# Editing a minibinder against cytidine deaminase

The target was a bacterial cytidine deaminase, with the sequence: MVESDYVPDESTLDLIKKAFNAKNNAYARYSGFKVGAVALTGDGSIFTGCNVENASYGLTMCAERVALFKAYSEGKRDIKTIVVIGETDDPISPCGACRQVILELAPEAEIVLVNRDMTKILKFKTAELLPYAFKL

The starting design was a minibinder of 70 residues: RYYFSKKNAKYMLEFQLEIFEDYYEQYGDGLDPEEYEKLKEKYLKALDDYEKNGNYERAIEAAKEFNDFI

A model of the two together, with the target as the first chain:
């Protein structure tokens, strides 16, 4: 953990607020952990998502996938920023399936991961999600 | 890049209070207003205690309680 005087700019704070609001709509019956996400597109459009769980584990939909799929279904493919907030002490890490979807659908995005208390923030580019990328 | 600072934690916890207030105003119709006011006062006291005495854990506990409410 790197200590800094970093405070998110107003645009990022607004995205964090929207991700928080989306988080509280989560259907998290099985894990109990709510996750919210926001995708910001190049034209300024904002798409929210929350996790929607299923008793069949493979059918669970992560918050960031919901946000990305909504953007794509509206024809907005230029994803600039993805913000994810969860109910954990440290910023949550996207699962392997979500990393793959983000790499495919938002290859140029900045990723912002925020902990429950908004006191810890991790920022990076999409390319950093797969340190051991699958290559064919 | 991973960011954490106790100096900036107070600022972000104050921002979180603004988020709680905005959320309650927009979506709070089914929530108990008396309980909301109790939790808000508890959070404000915890932020003041954090600033004066460095009690980070009290502030975090108050934020968790507010999160569980909404």
């Amino acid at each position: 953990m790197v200590e800094s005087d970093y405070v998110p700019d107003e645009s990022t704070l607004d995205l964090i607020k929207k991700a928080f609001n989306a988080k509280n709509n989560a259907y998290a019956r099985y894990s109990g952990f709510k996750v919210g996400a926001v995708a910001l597109t190049g034209d300024g459009s904002i798409f929210t998502g929350c996790n929607v769980e299923n008793a069949s584990y493979g059918l669970t939909m992560c918050a960031e996938r919901v946000a990305l799929f909504k953007a794509y279904s509206e024809g907005k493919r230029d994803i600039k920023t993805i913000v994810v907030i969860g109910e954990t002490d440290d910023p949550i890490s996207p699962c392997g399936a979500c990393r793959q979807v983000i790499l495919e659908l938002a290859p140029e995005a900045e990723i912002v991961l925020v902990n429950r208390d908004m006191t810890k923030i991790l920022k990076f580019k999409t390319a950093e999600l797969l340190p051991y990328a699958f290559k064919l | 890049r991973y960011y954490f600072s106790k100096k900036n934690a107070k600022y972000m916890l104050e921002f979180q209070l603004e988020i709680f207030e905005d959320y309650y105003e927009q979506y709070g119709d089914g929530l108990d207003p008396e309980e909301y006011e109790k939790l808000k006062e508890k959070y404000l006291k915890a932020l003041d205690d954090y600033e004066k005495n460095g009690n980070y854990e009290r502030a975090i506990e108050a934020a968790k309680e507010f999160n569980d409410f909404i």

The site combined a helical face of the target, running from Glu10 through Leu13, Lys17 and Phe20 to Asn24, with strands around Tyr6 and Ile121 and a loop from Arg116 to Thr119. It offered a mixture of hydrophobic, polar and charged groups.

All structures and binding effects described here were predicted by computation, and none was measured. Each trial was made on, and compared with, the best design so far, called the parent sequence. The first parent sequence was the starting design, which could not be placed on the target with confidence.

## The binder's first helix, strand and C-terminal end

In trial 1, with aspartate 22 to tryptophan, predicted binding came out weaker than for the parent sequence. The edit replaced a small acidic side chain in the binder's first helix with a bulky aromatic one. Neither version had a reliable position on the target, so contacts could not explain the loss, and aspartate stayed.

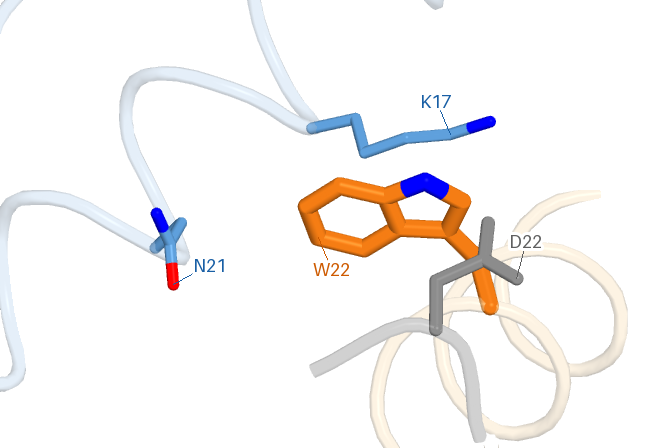
Binder aspartate 22 to tryptophan is shown with target Lys17 and Asn21, with the old side chain in gray, the new one in orange and target residues in blue. Each close-up shows one of several predicted models, with close polar atoms joined by dashes; the discussion ignores those that don't recur across predictions.

In trial 2, the binder bearing phenylalanine 4 to leucine was predicted to engage the target about as tightly as the parent sequence did. This strand position lost its ring but remained hydrophobic. The binding mode was still uncertain, and the edit was not kept.

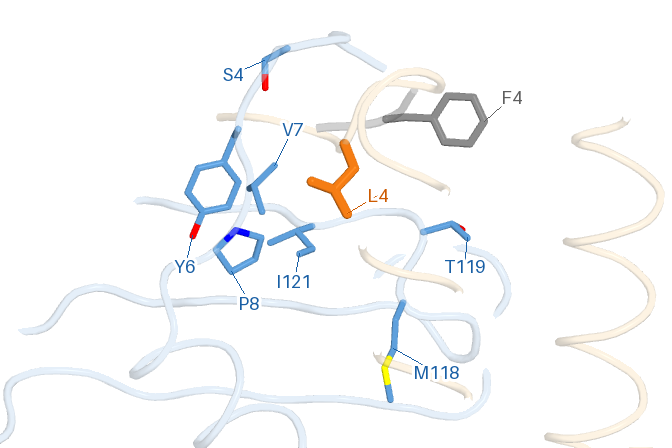
Binder phenylalanine 4 to leucine is shown with target residues including Tyr6, Pro8 and Ile121.

With phenylalanine 15 to leucine in trial 3, the modelled complex seemed more loosely bound. Leucine suits a helix well but offers less hydrophobic surface than phenylalanine. No dependable contacts showed whether that mattered, and the edit was dropped.

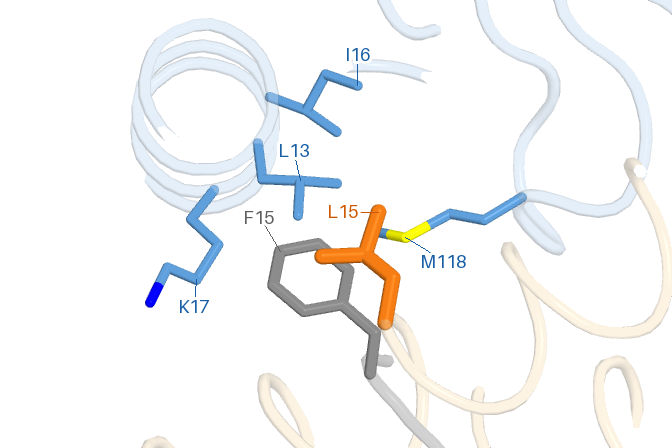
Binder phenylalanine 15 to leucine is shown with target Leu13, Ile16, Lys17 and Met118.

In trial 4, the phenylalanine 4 to valine form of the binder was expected to grip the target about as tightly as the parent sequence. Valine's branched side chain generally favors strands, yet it did no more than leucine to settle the binder on the target. Phenylalanine stayed.

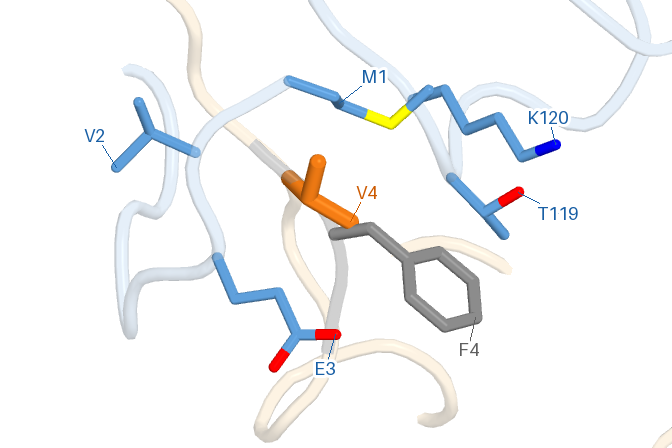
Binder phenylalanine 4 to valine is shown with target residues including Val2, Glu3 and Thr119.

Carrying tyrosine 23 to serine in trial 5, the binder was essentially unchanged in predicted binding. The first helix lost a large ring while keeping a hydroxyl group, and its placement remained unresolved. The edit was not adopted.

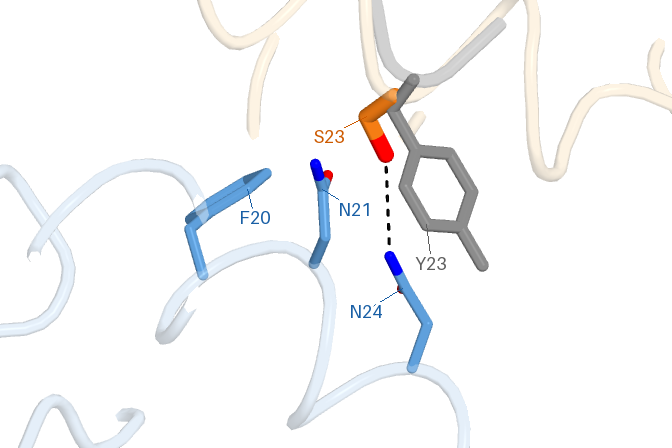
Binder tyrosine 23 to serine is shown with target Phe20, Asn21 and Asn24.

In trial 6, with the binder edit leucine 13 to serine, computed binding came out weaker than for the parent sequence. Serine is smaller and less suited to helices, so it may have unsettled the first helix, though no trustworthy contacts supported that idea. Leucine was retained.

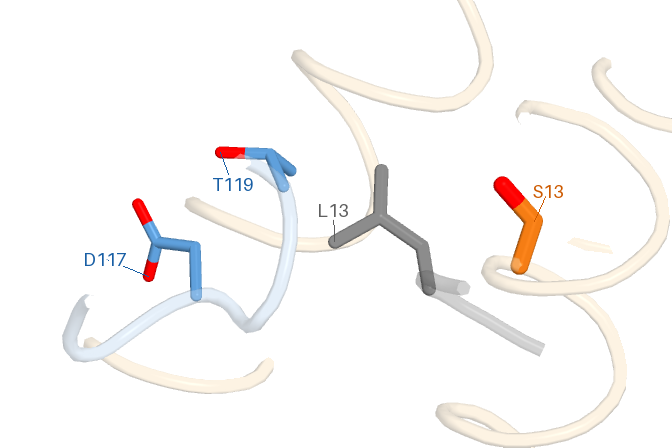
Binder leucine 13 to serine is shown with target Asp117 and Thr119.

In trial 7, the binder bearing arginine 1 to threonine and asparagine 67 to serine was predicted to engage the target less tightly than the parent sequence did. One edit removed a charged side chain at the N-terminus, and the other shortened a polar one in the third helix. With the edits paired and the docking uncertain, neither could be singled out, and both were discarded.

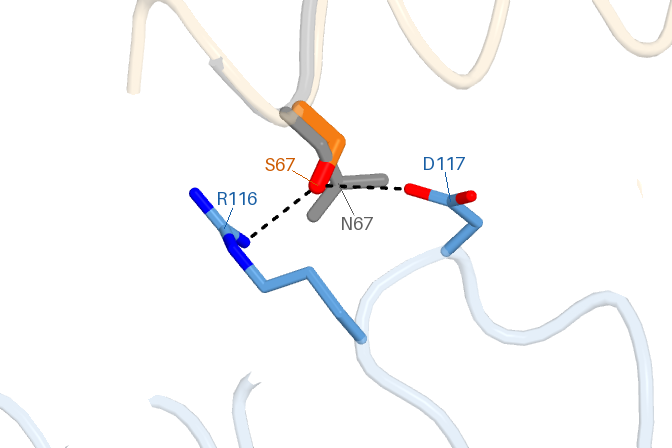
Binder asparagine 67 to serine is shown with target Arg116 and Asp117, with the old binder superimposed on the new pose.

With phenylalanine 15 to valine in trial 8, the modelled complex seemed more loosely bound. Leucine and valine had now both fared worse here, which suggested that the ring's size or shape was useful, although the interface was still undefined. Phenylalanine stayed.

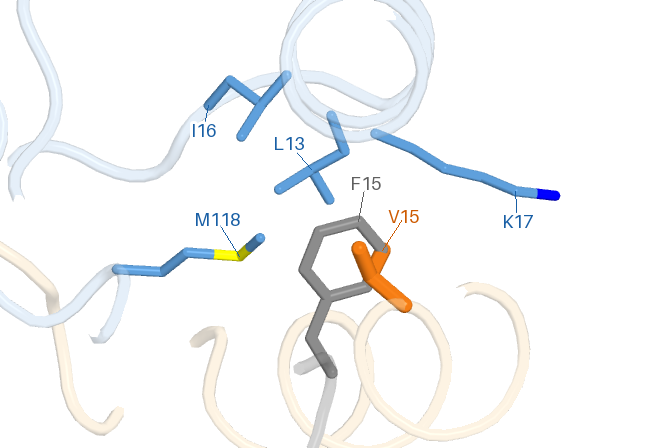
Binder phenylalanine 15 to valine is shown with target Leu13, Ile16, Lys17 and Met118.

In trial 9, the tyrosine 2 to phenylalanine form was expected to grip the target about as tightly as the parent sequence. Removing the hydroxyl from this strand residue left the binder's position as doubtful as before, and the edit was set aside.

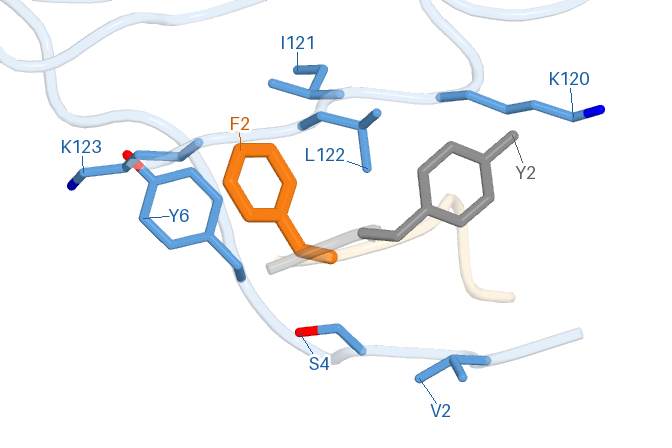
Binder tyrosine 2 to phenylalanine is shown with target residues including Ser4, Tyr6 and Lys123.

## Binder positions 11 and 12 and their helical neighbors

Carrying methionine 12 to glutamine and isoleucine 19 to asparagine in trial 10, the binder was impaired in predicted binding relative to the parent sequence. Both edits put polar amides in place of hydrophobic groups, two turns apart on one face of the helix. That face may have needed its nonpolar character, but there was no reliable pose to confirm it. Neither edit was kept.

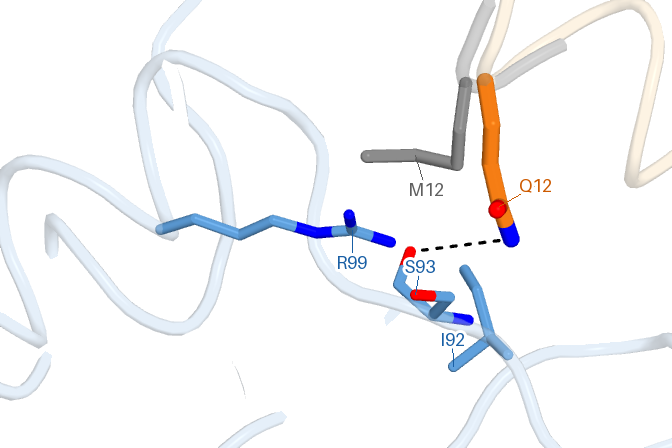
Binder methionine 12 to glutamine is shown with target Ile92, Ser93 and Arg99, with the old binder superimposed on the new pose.

In trial 11, with tyrosine 11 to arginine, predicted binding came out stronger than for the parent sequence. The tyrosine version had no settled position, whereas binder Arg11 formed a salt bridge with target Glu10 and lay against target Val7 and Leu13. Arginine carries a positive charge at the end of a long, partly nonpolar side chain, which plausibly suited a spot where an acid bordered hydrophobic residues. This design became the parent sequence.

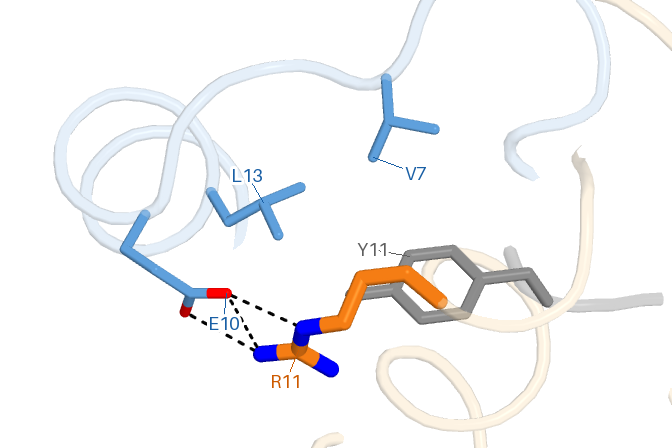
Binder tyrosine 11 to arginine is shown with target Val7, Glu10 and Leu13.

In trial 12, the binder bearing arginine 11 to valine and methionine 12 to serine was predicted to engage the target far less tightly than the parent sequence did. Before the edits, binder Arg11 had paired with target Glu10, and binder Met12 had rested on target Pro8 and Leu13. Afterward the binder could no longer be placed reliably. Valine cannot form a salt bridge and serine offers little hydrophobic surface, so either edit could have contributed. Both were rejected.

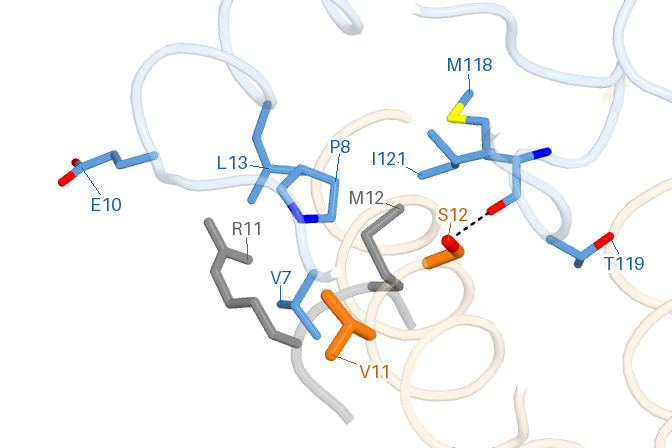
Binder arginine 11 to valine and methionine 12 to serine are shown with target residues including Val7, Pro8, Glu10 and Leu13.

With arginine 11 to asparagine and methionine 12 to phenylalanine in trial 13, the modelled complex seemed far more loosely bound. The defined pose vanished again, even though position 11 stayed polar and position 12 hydrophobic. Asparagine lacks the charge and reach that had served target Glu10, and a rigid ring may not have fitted where flexible methionine had. These possibilities could not be separated, and the parent sequence stood.

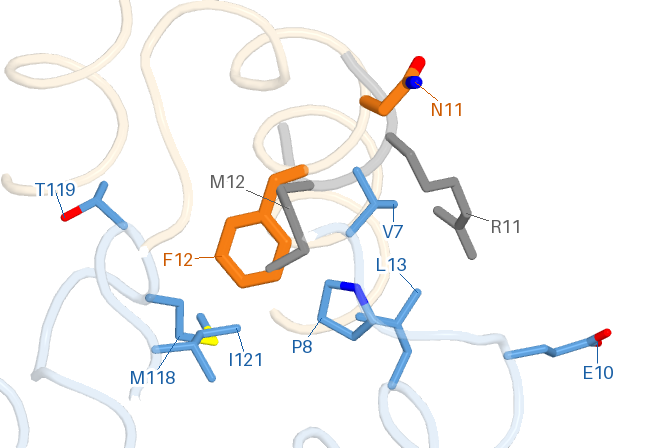
Binder arginine 11 to asparagine and methionine 12 to phenylalanine are shown with target residues including Val7, Pro8, Glu10 and Leu13.

In trial 14, the form with methionine 12 to glycine and phenylalanine 15 to tyrosine was expected to grip the target far less tightly. Binder Phe15 had nestled against target Leu13, Ile16, Lys17 and Met118, sharing Leu13 with binder Met12. Glycine removed a side chain and may have loosened the helix, while tyrosine brought a hydroxyl to a largely nonpolar patch. The binding mode became uncertain despite the presence of binder Arg11, so that residue alone was apparently insufficient. Both edits were dropped.

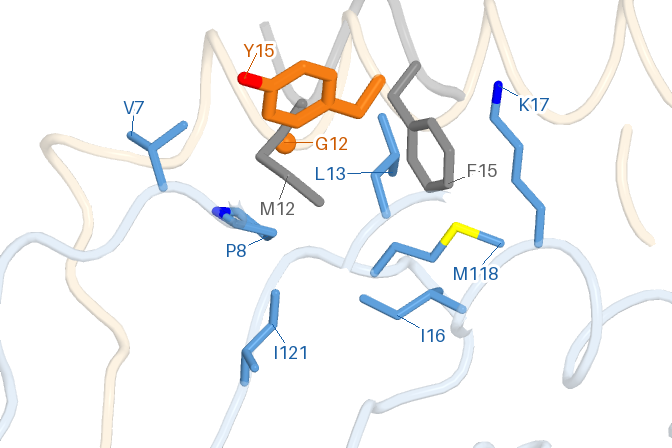
Binder methionine 12 to glycine and phenylalanine 15 to tyrosine are shown with target residues including Pro8, Leu13, Ile16 and Lys17.

## The target loop from Arg116 to Thr119

Carrying glutamine 16 to threonine and isoleucine 60 to valine in trial 15, the binder was greatly improved in predicted binding relative to the parent sequence. Binder Gln16 had touched target Met118 and hydrogen-bonded to the backbone of target Asp117, whereas Thr16 kept only the contact with Met118. In the binder's third helix, Val60 sat against target Thr119, as isoleucine had.

The new contacts appeared along the binder's strand. Its Tyr2 and Tyr3 gained backbone-to-backbone hydrogen bonds with target Lys123 and Tyr6, respectively, and its Phe4 traded target Thr119 for Pro8. Meanwhile, binder Met12 lost touch with target Pro8, and binder Phe15 with target Ile16. Smaller side chains against the loop may have let the binder settle so that its strand paired better. Neither edit was tested alone, so the credit belonged to the pair, which joined Arg11 in the new parent sequence.

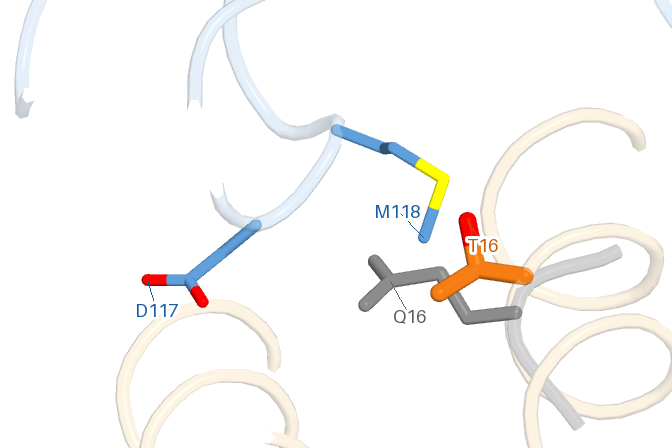
Binder glutamine 16 to threonine is shown with target Asp117 and Met118.

In trial 16, with alanine 63 to arginine, computed binding came out far weaker than for the parent sequence. Binder Ala63, in the third helix, had only grazed target Asp117 and Thr119, and the arginine version had no dependable placement. Although the nearby aspartate offered an opposite charge, there was probably too little room for so long a side chain. Alanine stayed.

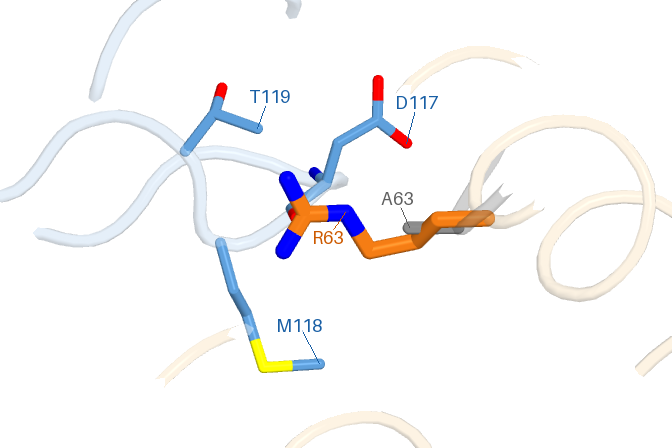
Binder alanine 63 to arginine is shown with target Asp117, Met118 and Thr119.

In trial 17, the binder bearing glutamine 26 to lysine and asparagine 67 to arginine was predicted to engage the target far less tightly than the parent sequence did. In the binder's first helix, Gln26 had made no consistent contact, and lysine merely brushed target Asn21. Binder Asn67 had leaned on target Arg116 and hydrogen-bonded to its backbone and to target Asp117. Arginine formed a salt bridge with Asp117 instead, but lost the backbone bond and brought its positive charge close to Arg116.

Elsewhere, binder Met12 and Phe15 gained some packing, while binder Ser5 lost its backbone bond to target Tyr6, and binder Phe4 and Phe20 parted from target Pro8 and Phe20, respectively. Neither edit was kept.

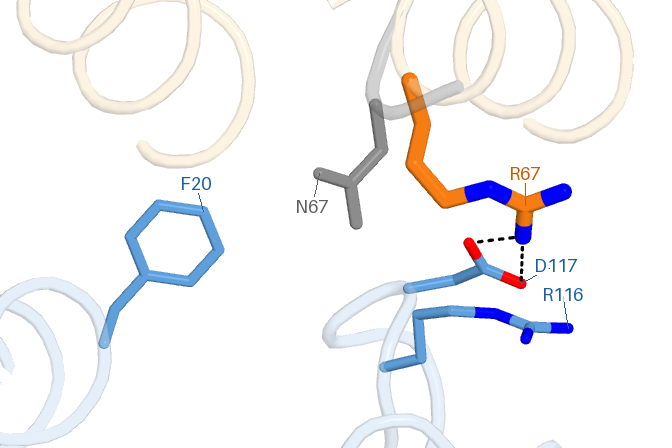
Binder asparagine 67 to arginine is shown with target Phe20, Arg116 and Asp117.

With asparagine 67 to arginine alone in trial 18, the modelled complex seemed far more loosely bound, so this edit was enough for a large loss without the lysine. Binder Arg67 again exchanged asparagine's hydrogen bonds for a salt bridge with target Asp117, next to the like charge of target Arg116. Binder Tyr2 and Phe4 lost their backbone bonds to target Lys123 and Ile121, and Phe4 shifted from target Pro8 back to Thr119, while binder Arg11 and Met12 regained contact with target Val7 and Pro8. Repulsion and extra bulk at the loop probably outweighed the salt bridge. Asparagine stayed.

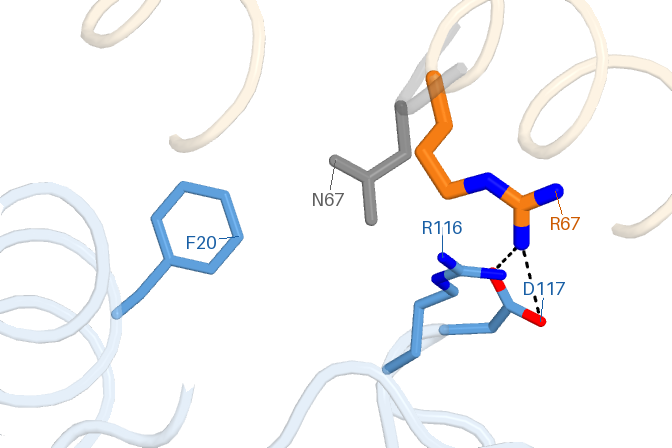
Binder asparagine 67 to arginine is shown alongside target Phe20, Arg116 and Asp117.

## The interface as a whole

The best design overall carried tyrosine 11 to arginine, glutamine 16 to threonine and isoleucine 60 to valine. Its predicted binding was far better than that of the starting design, and its interface was modelled with confidence.

Its sequence was: RYYFSKKNAKRMLEFTLEIFEDYYEQYGDGLDPEEYEKLKEKYLKALDDYEKNGNYERAVEAAKEFNDFI

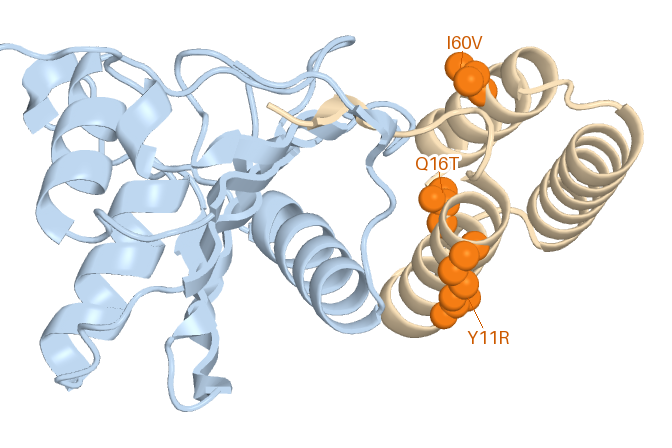
The whole final complex is shown with the target in pale blue, the binder in pale orange and the side chains that differ from the start as orange spheres.

Along the target's helix, the predictions favored a hydrophobic binder face bordered by complementary charges. Binder Arg11 paired with target Glu10, and binder Asp22 with target Lys17. Binder Met12, Phe15, Ile19, Phe20 and Tyr23 together covered target Leu13, Ile16, Lys17, Phe20 and the nearby Met118. Smaller aliphatic residues at position 15 and tryptophan at position 22 were disfavored. So was every replacement of binder Arg11 or Met12, although those always came as paired edits.

At the target's strands, the favored design paired the backbone of binder residues 2 to 5 with target Tyr6, Ile121 and Lys123, with aromatic side chains adding packing. Edits at binder positions 2 and 4 made little difference, but they were tried only before a pose had emerged, so their tolerance in the final complex remained unknown.

At the target's loop, the predictions favored compact binder side chains: Thr16 and Val60 as a pair against target Met118 and Thr119, a small alanine at position 63, and a neutral, hydrogen-bonding asparagine at position 67. Binder Tyr56 added a hydrogen bond to the backbone of target Thr119, and binder Asp68 answered the charge of target Arg116. The clearest thing to avoid here, according to the predictions, was a long, positively charged arginine at position 63 or 67, even with target Asp117 close by.